The target is a DUF5335 family protein from Alteromonadaceae, possibly a single domain of it, and the binder is a nanobody. The site spans a helix, several strands and their adjoining loops.

Target sequence: MTTHKIEKKHWQDYFDGLSKQFSGRRIEIEVDSLQIGSQVVAKSILLTGIMFDSKDNSLEIITPDLVHTIKDPDSIYVDVDNGILKHIAIKSDETGGEQIIKFIPPLSLTFIK

Starting nanobody: DVQLQASGGGSVQAGGSLRLSCVASQNILNSNYPGWYRQVPGSQRERVALIYKDRIIDAGSVEGRFTISRDNAKNSIYLQMNNLKPEDSAVYYCRANSGGIYWGQGTQVTVSS

Here is the predicted structure of the unmutated complex.
């Protein structure tokens, strides 16, 4: 099990590449903060795309019904083990907390290999 | 009452091109994240391409051969499909979000080898 920090200069390319690896994948979104604790805000939703918008400084999580926007992320970590992406953790000063996107099931990464 | 009308499908030989059109009865394709999806019998619909914040999110499976575009004046989106392959054969649907999810009726694309 290995958690990696993605450098901000690579966020756009990383998520663009990731979005090519799926046409629909179920995810769980959890929000963790000292104020509200750990809360699952989306239990099993279909992920249609993930995009980092450098102009607005936001990570956009695109679903069939809506777009979930994470403004001003400070750091982004991915949990990849043997080419299998289990979750993405996004830290943000907006709430002093963390949002975790869990892939259900974990996603086999077959970028350009 | 919002309607999406997809057209432009047909039969072509491998290597050929088709251009799909989707027109909306109301101005719902110039906001949110309109897109093209496809489905073969027995499978889930998969995203082919969508537009969000002037960015295009497309599937890796189309290998850059398809281009989505939008004409806001005509309330339309298009899908230019080049170098078509038999695995591209499917019913193609356009989709929009505006206070709900709206799907076109679909247009069949059949690619023979």
């Amino acid at each position: 099990m290995t958690t990696h920090k993605i450098e901000k200069k690579h966020w756009q390319d990383y998520f663009d590449g990731l979005s090519k690896q799926f046409s629909g994948r179920r995810i769980e979104i959890e929000v963790d903060s000292l104020q509200i604790g750990s809360q699952v805000v989306a239990k099993s939703i279909l992920l249609t795309g993930i995009m980092f918008d450098s102009k607005d400084n936001s990570l956009e999580i695109i679903t069939p019904d809506l777009v979930h926007t994470i403004k001003d992320p400070d750091s982004i970590y991915v949990d990849v083990d043997n080419g299998i992406l289990k979750h993405i953790a996004i830290k943000s000063d907006e709430t002093g907390g963390e949002q975790i996107i869990k892939f259900i099931p974990p996603l086999s990464l077959t970028f350009i290999k | 009452d919002v309607q999406l009308q997809a057209s432009g499908g047909g039969s072509v030989q491998a290597g050929g091109s088709l251009r799909l059109s989707c027109v909306a009865s109301q101005n719902i394709l110039n906001s949110n994240y309109p897109g093209w999806y496809r489905q073969v019998p027995g499978s889930q619909r998969e995203r082919v391409a969508l537009i969000y914040k002037d960015r295009i999110i497309d599937a890796g499976s189309v290998e850059g051969r398809f281009t989505i575009s939008r004409d806001n004046a005509k309330n339309s989106i298009y899908l230019q499909m080049n170098n078509l392959k038999p695995e591209d054969s499917a019913v193609y649907y356009c989709r929009a979000n505006s206070g709900g999810i709206y799907w076109g009726q679909g247009t069949q694309v059949t690619v023979s080898s």

Residues are numbered sequentially along each chain, not by an antibody scheme. All structures and binding outcomes here are computed, not measured.

On the target, the strands present Thr48, Met51, Ile62 and Val67, with Pro64 in a neighbouring loop. Asp53, Asp56 and Glu60 form an acidic cluster, and the helix carries Asp16 and Lys20. Each design is made from, and compared with, the best so far, called the parent.

The first design swaps Tyr52 to Trp in CDR2 and is a poorer predicted binder. The tyrosine packs against the target's Met51, Glu60, Ile62 and Val67 and hydrogen-bonds to Glu60. Tryptophan yields no reliable pose, perhaps because its larger ring cannot keep that arrangement.

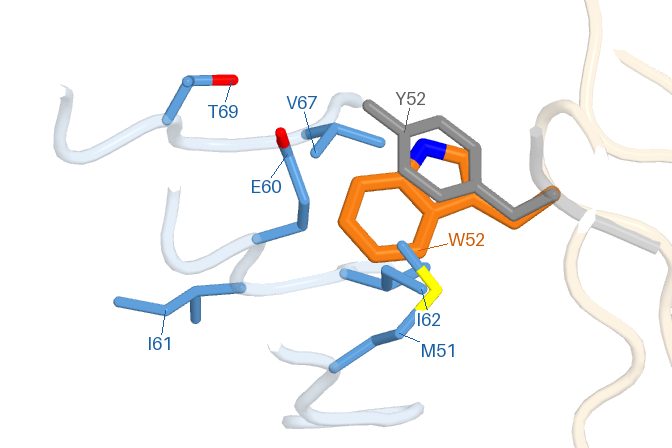
Tyr52 to Trp, overlaid on the parent's pose near target Met51, Glu60 and Ile62, with the old side chain gray, the new one orange and target residues blue. Here and below, any dashes link polar atoms that lie close in one sampled model; the discussion ignores those that don't recur across predictions.

Swapping Leu50 to Tyr and Asp58 to Trp, both in CDR2, reduces predicted binding. In the parent, the leucine rests on target Thr48 and Ile62, and the aspartate forms a salt bridge with target Lys20. Tryptophan cannot supply that charge, but the complex is too uncertain to blame either swap.

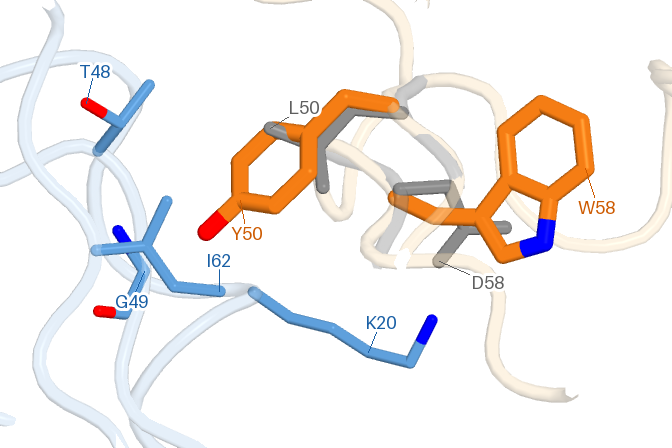
Leu50 to Tyr and Asp58 to Trp, overlaid near target Lys20, Thr48 and Ile62.

Lys53 to Ser, also in CDR2, is predicted to be deleterious. The lysine makes salt bridges with the target's Asp53, Asp56 and Glu60. Serine has neither its reach nor its charge, which may explain why no convincing pose emerges.

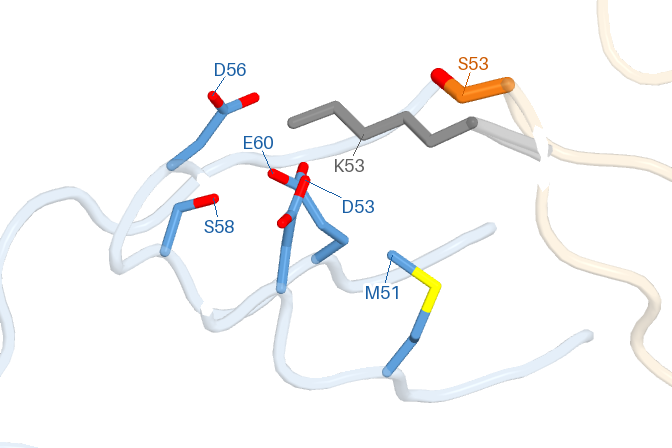
Lys53 to Ser, overlaid near target Asp53, Asp56 and Glu60.

With Tyr52 to Asn, the modelled interface deteriorates. Asparagine can donate a hydrogen bond, but probably offers too little surface to replace the ring against target Met51, Ile62 and Val67. Its placement is unresolved.

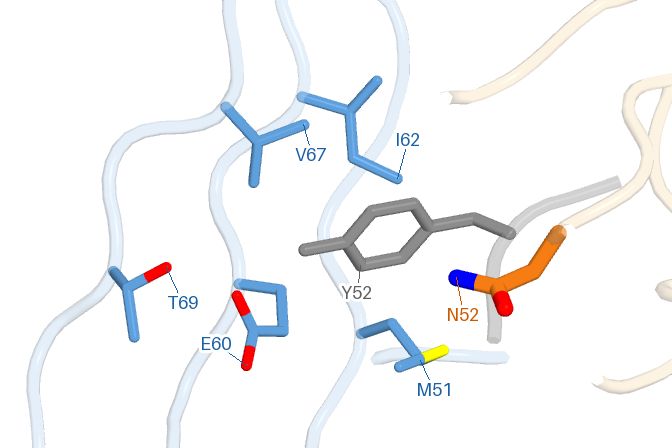
Tyr52 to Asn, overlaid near target Met51, Glu60, Ile62 and Val67.

Combining Lys53 to Arg with Asn97 to Pro in CDR3 is predicted to weaken binding. Arginine keeps the positive charge in a bulkier form, while proline cannot donate asparagine's hydrogen bond to the backbone of target Pro64. No dependable pose results, and either swap could be responsible.

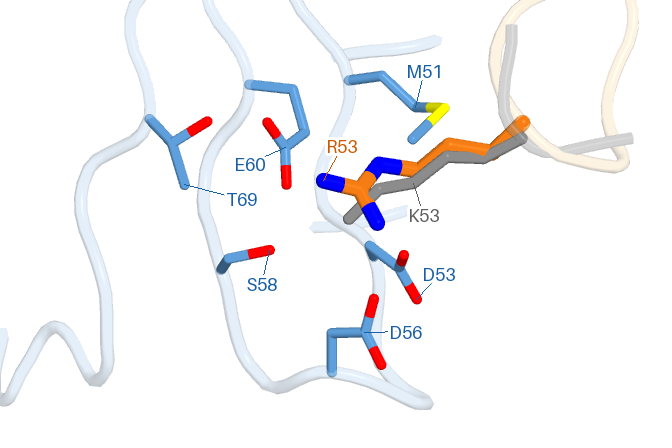
Lys53 to Arg, overlaid near target Asp53, Asp56 and Glu60.

The design carrying Leu50 to Arg and Tyr52 to Gly is a poorer predicted binder. Both original side chains cover target Ile62. One is now charged and the other is gone, a plausible reason for the uncertain docking, though their effects cannot be separated.

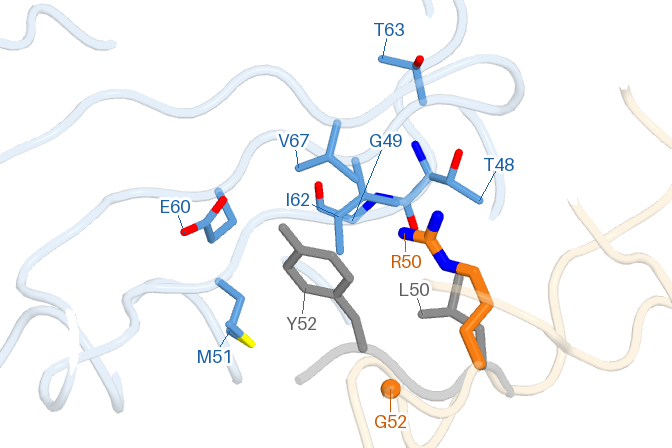
Leu50 to Arg and Tyr52 to Gly, overlaid near target Thr48, Met51 and Ile62.

Predicted binding is reduced by Leu50 to His. No trustworthy pose shows the new contacts, but a polar imidazole may be ill suited to the surface of target Thr48 and Ile62 that leucine covers.

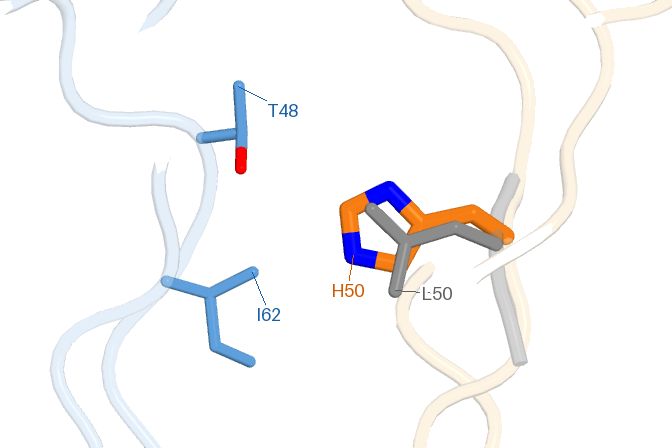
Leu50 to His beside target Thr48 and Ile62.

Lys53 to Tyr is predicted to weaken binding. Tyrosine is long and can donate a hydrogen bond, yet the design finds no clear pose. As with serine, the likely cost is the lost charge facing the target's acidic cluster.

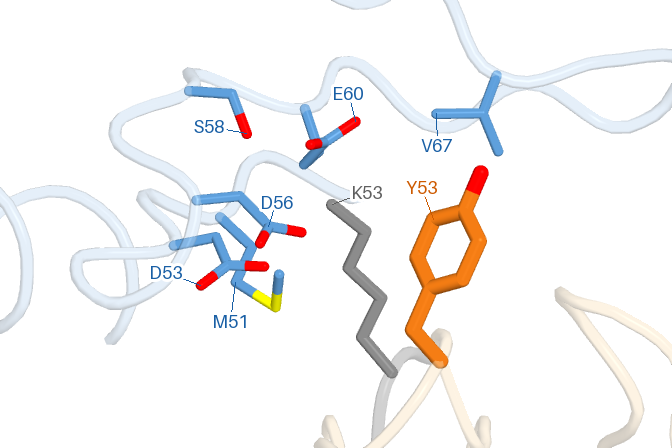
Lys53 to Tyr, overlaid near target Asp53, Asp56 and Glu60.

In CDR1, Tyr33 to Asp is predicted to be about neutral, and the parent is kept. The tyrosine lies across target Ile62, Thr63, Pro64, Leu66 and Val67 and hydrogen-bonds to the backbone there, whereas aspartate only grazes Ile62, Thr63 and Val67. Those extensive contacts apparently contribute less than their appearance suggests.

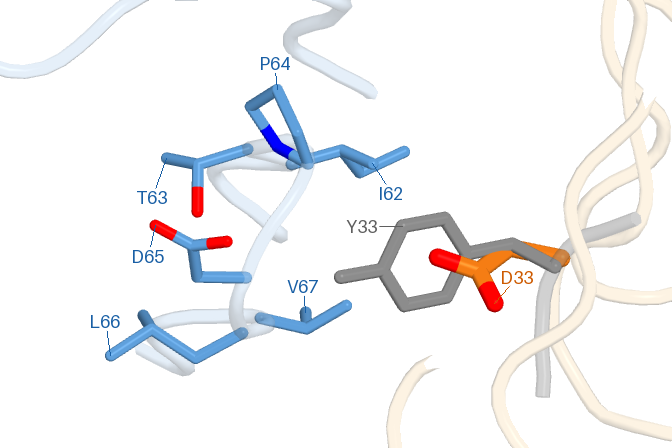
Tyr33 to Asp beside target Ile62, Thr63, Pro64, Leu66 and Val67.

The modelled interface deteriorates with Lys53 to Ile. A branched hydrocarbon offers nothing to the target carboxylates that lysine pairs with, and the binder cannot be placed with confidence. This again points to a need for positive charge.

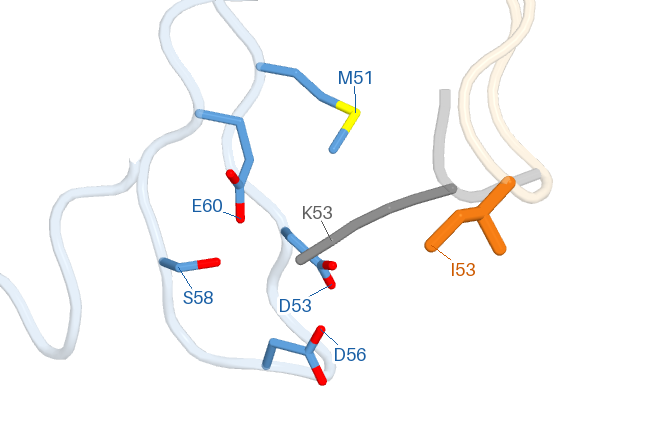
Lys53 to Ile, overlaid near target Asp53, Asp56 and Glu60.

Asp58 to Glu together with Arg95 to Lys in CDR3 is predicted to be deleterious. Both swaps conserve charge, but alter the groups that pair with target Lys20 and that pack and hydrogen-bond at target Pro64. Geometry may matter, although without a reliable pose the cause stays open.

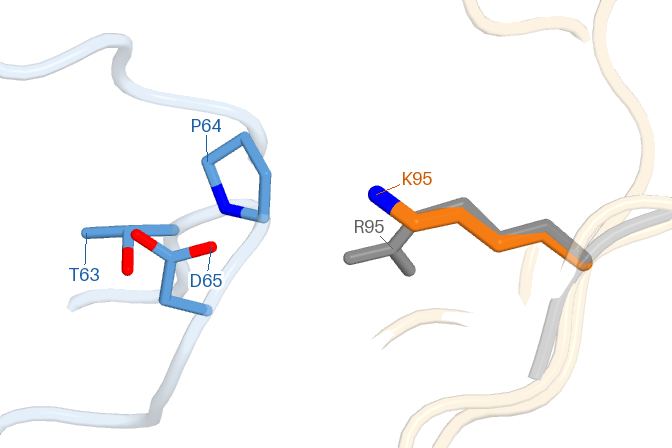
Arg95 to Lys, overlaid near target Thr63, Pro64 and Asp65.

Tyr52 to His together with Arg95 to Asn gives a better predicted binder, which becomes the parent. Histidine preserves the packing on target Met51, Glu60, Ile62 and Val67 and the hydrogen bond to Glu60. Asparagine only brushes target Pro64, giving up arginine's backbone hydrogen bond. Elsewhere, the binder's Arg47 gains packing and a backbone hydrogen bond with target Ser23, and its Lys53 packs on target Asp53, while its Tyr33 stops packing on Thr63. Smaller side chains may let the surfaces settle together, but neither swap can be credited alone.

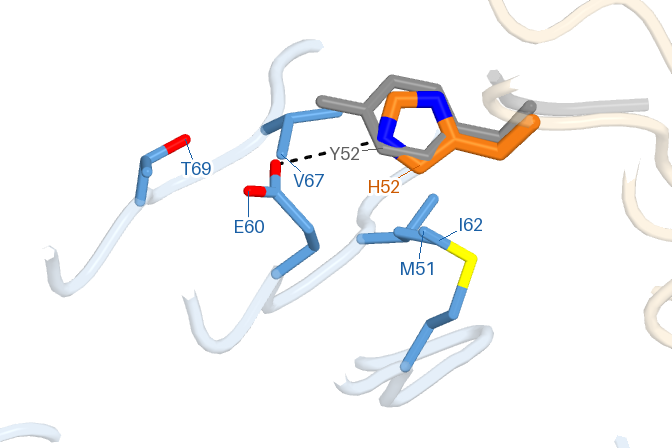
Tyr52 to His beside target Met51, Glu60, Ile62 and Val67.

Leu50 to Phe improves predicted binding and is carried forward. In this parent, leucine packs only on target Ile62, while phenylalanine spreads over Thr48, Gly49, Met51 and Ile62. Given the earlier result with histidine, the ring's nonpolar character probably matters along with its breadth. The binder's Tyr37 gains a hydrogen bond to Thr48 and its Gln44 packs on target Arg26. Its Tyr33 trades contacts at target Asp65 and Leu66 for a hydrogen bond to Glu60.

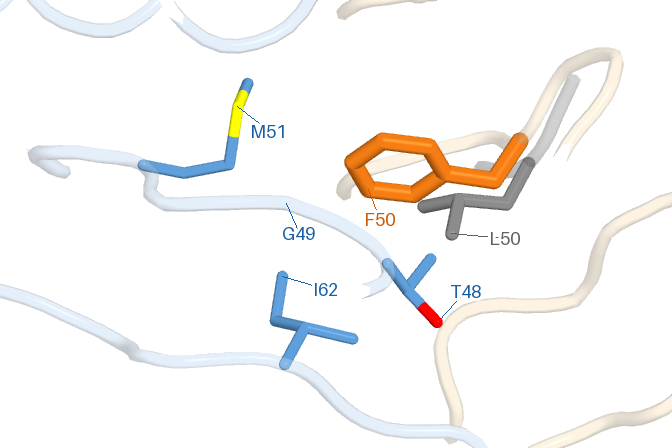
Leu50 to Phe beside target Thr48, Gly49, Met51 and Ile62.

Tyr33 to Val is predicted to be beneficial, and this design becomes the parent. Valine packs only on target Ile62, surrendering tyrosine's contacts with Glu60 and Val67, while the binder's Arg47 gains a hydrogen bond to the backbone of target Phe22. The local contacts do not explain the gain, but it agrees with the aspartate result that this ring is dispensable.

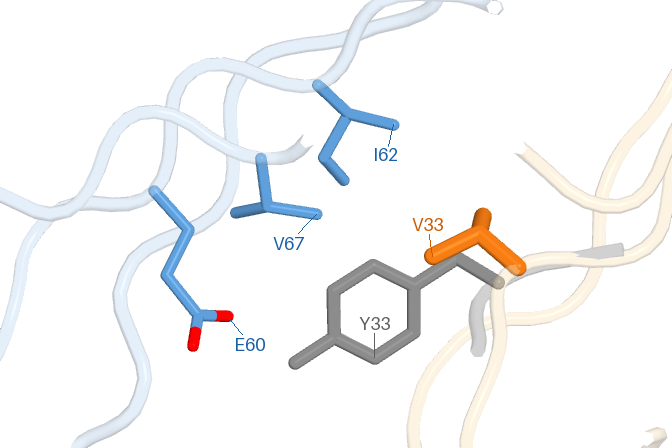
Tyr33 to Val beside target Glu60, Ile62 and Val67.

Arg55 to His in CDR2, combined with Asn97 to Tyr, gives a far poorer predicted binder. The arginine forms a salt bridge with target Asp16, hydrogen-bonds to Gln12 and the Phe52 backbone, and packs on Met51. The asparagine lies against target Pro64, Asp65 and Leu66. Histidine is unlikely to span arginine's network, and tyrosine may crowd the loop, but no credible pose is available to distinguish these explanations.

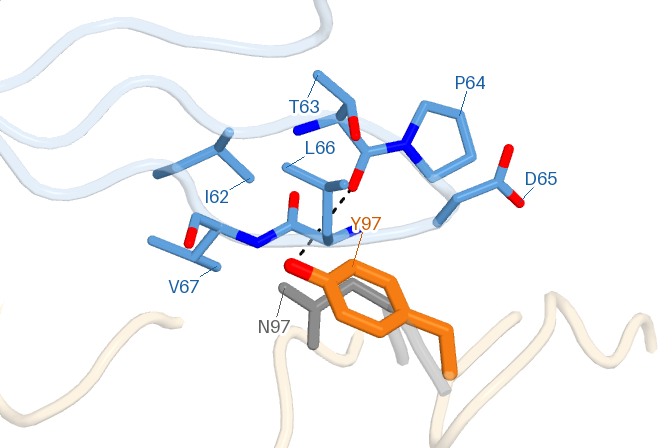
Asn97 to Tyr beside target Pro64, Asp65 and Leu66.

Asn97 to Val reduces predicted binding. Valine retains the packing on target Pro64 and Leu66 but loses it on Asp65. An unbranched polar side chain seems a better match for this partly charged loop.

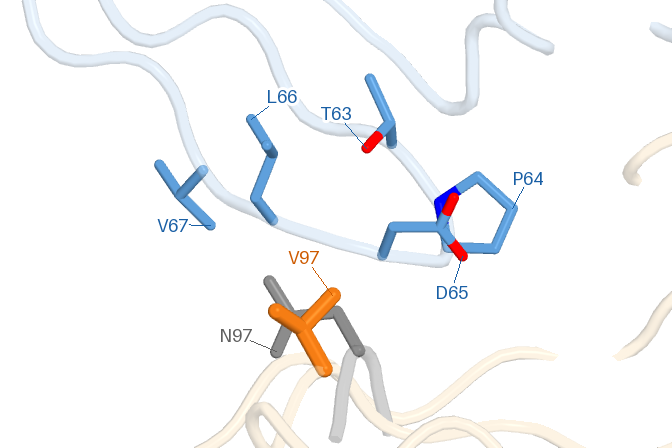
Asn97 to Val beside target Pro64, Asp65 and Leu66.

With Phe50 to Asn, the modelled interface deteriorates. Asparagine reaches only target Thr48, losing Gly49, Met51 and Ile62. The pose shifts, and the binder's Tyr37 loses its contacts with target Leu46, Thr48 and Pro64. A salt bridge from binder Asp58 to target Lys20 and a hydrogen bond from binder Asn97 to the Pro64 backbone appear, but seemingly cannot replace the nonpolar packing.

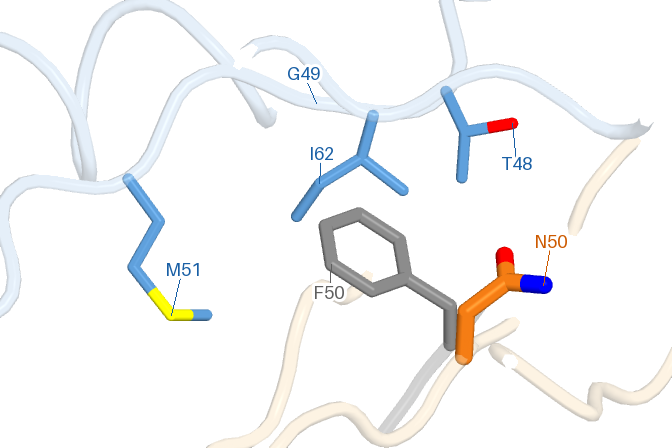
Phe50 to Asn beside target Thr48, Gly49, Met51 and Ile62.

Gly100 to Arg in CDR3 is predicted to weaken binding. Despite its complementary charge, arginine merely skims target Asp65, as glycine does. Some contacts form elsewhere, including the salt bridge from binder Asp58 to target Lys20, but the binder's Gln44 and Arg55 lose hydrogen bonds to target Gly24 and Gln12, respectively. Replacing a flexible glycine may disturb the fit.

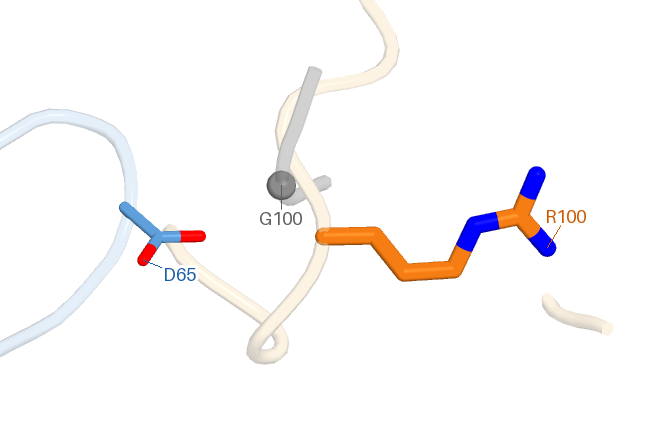
Gly100 to Arg beside target Asp65.

Asn95 to Arg restores the starting residue and is predicted to be strongly deleterious. Asparagine now packs on target Pro64, whereas arginine leaves the complex without a reliable pose, perhaps through excess bulk or charge. This isolates a preference for asparagine in the current parent, without settling its share of the earlier paired gain.

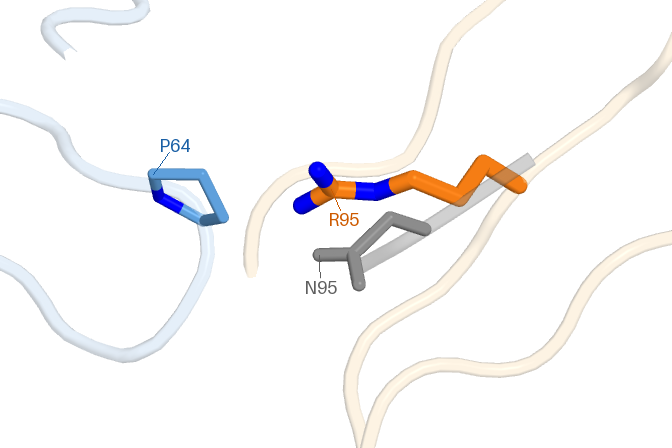
Asn95 to Arg beside target Pro64.

The best design overall carries Tyr33 to Val, Leu50 to Phe, Tyr52 to His and Arg95 to Asn. It is a far better predicted binder than the start, with a confidently modelled interface.

Final nanobody: DVQLQASGGGSVQAGGSLRLSCVASQNILNSNVPGWYRQVPGSQRERVAFIHKDRIIDAGSVEGRFTISRDNAKNSIYLQMNNLKPEDSAVYYCNANSGGIYWGQGTQVTVSS

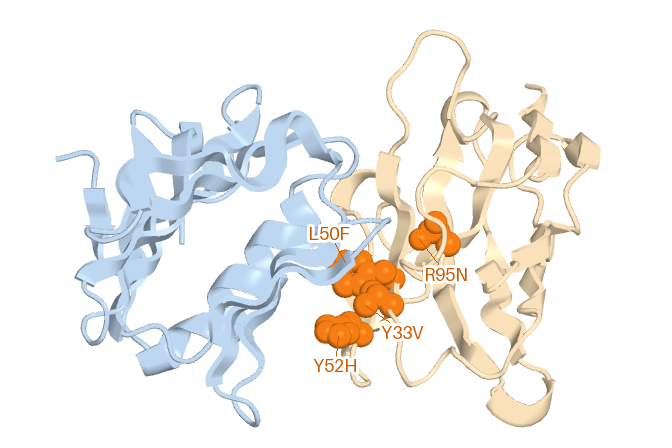
The final complex, with the target pale blue, the binder pale orange and side chains that differ from the start as orange spheres.

The predictions favor a broad, nonpolar ring at binder position 50, covering target Thr48, Gly49, Met51 and Ile62. Beside it, position 52 suits a modest ring that can hydrogen-bond to target Glu60, and position 33 suits a small hydrophobic residue against Ile62. Binder Lys53 should keep its charge facing the acidic cluster, and asparagines at 95 and 97 suit the target's Pro64 loop. Binder Arg55, paired with target Asp16, is prudent to retain, though it was never swapped alone. The framework's Tyr37 and Arg47 also make extensive contacts but remain untested. The predictions argue against polar residues at binder position 50, tryptophan or asparagine at 52, uncharged residues at 53, valine at 97, and arginine at 95 or 100.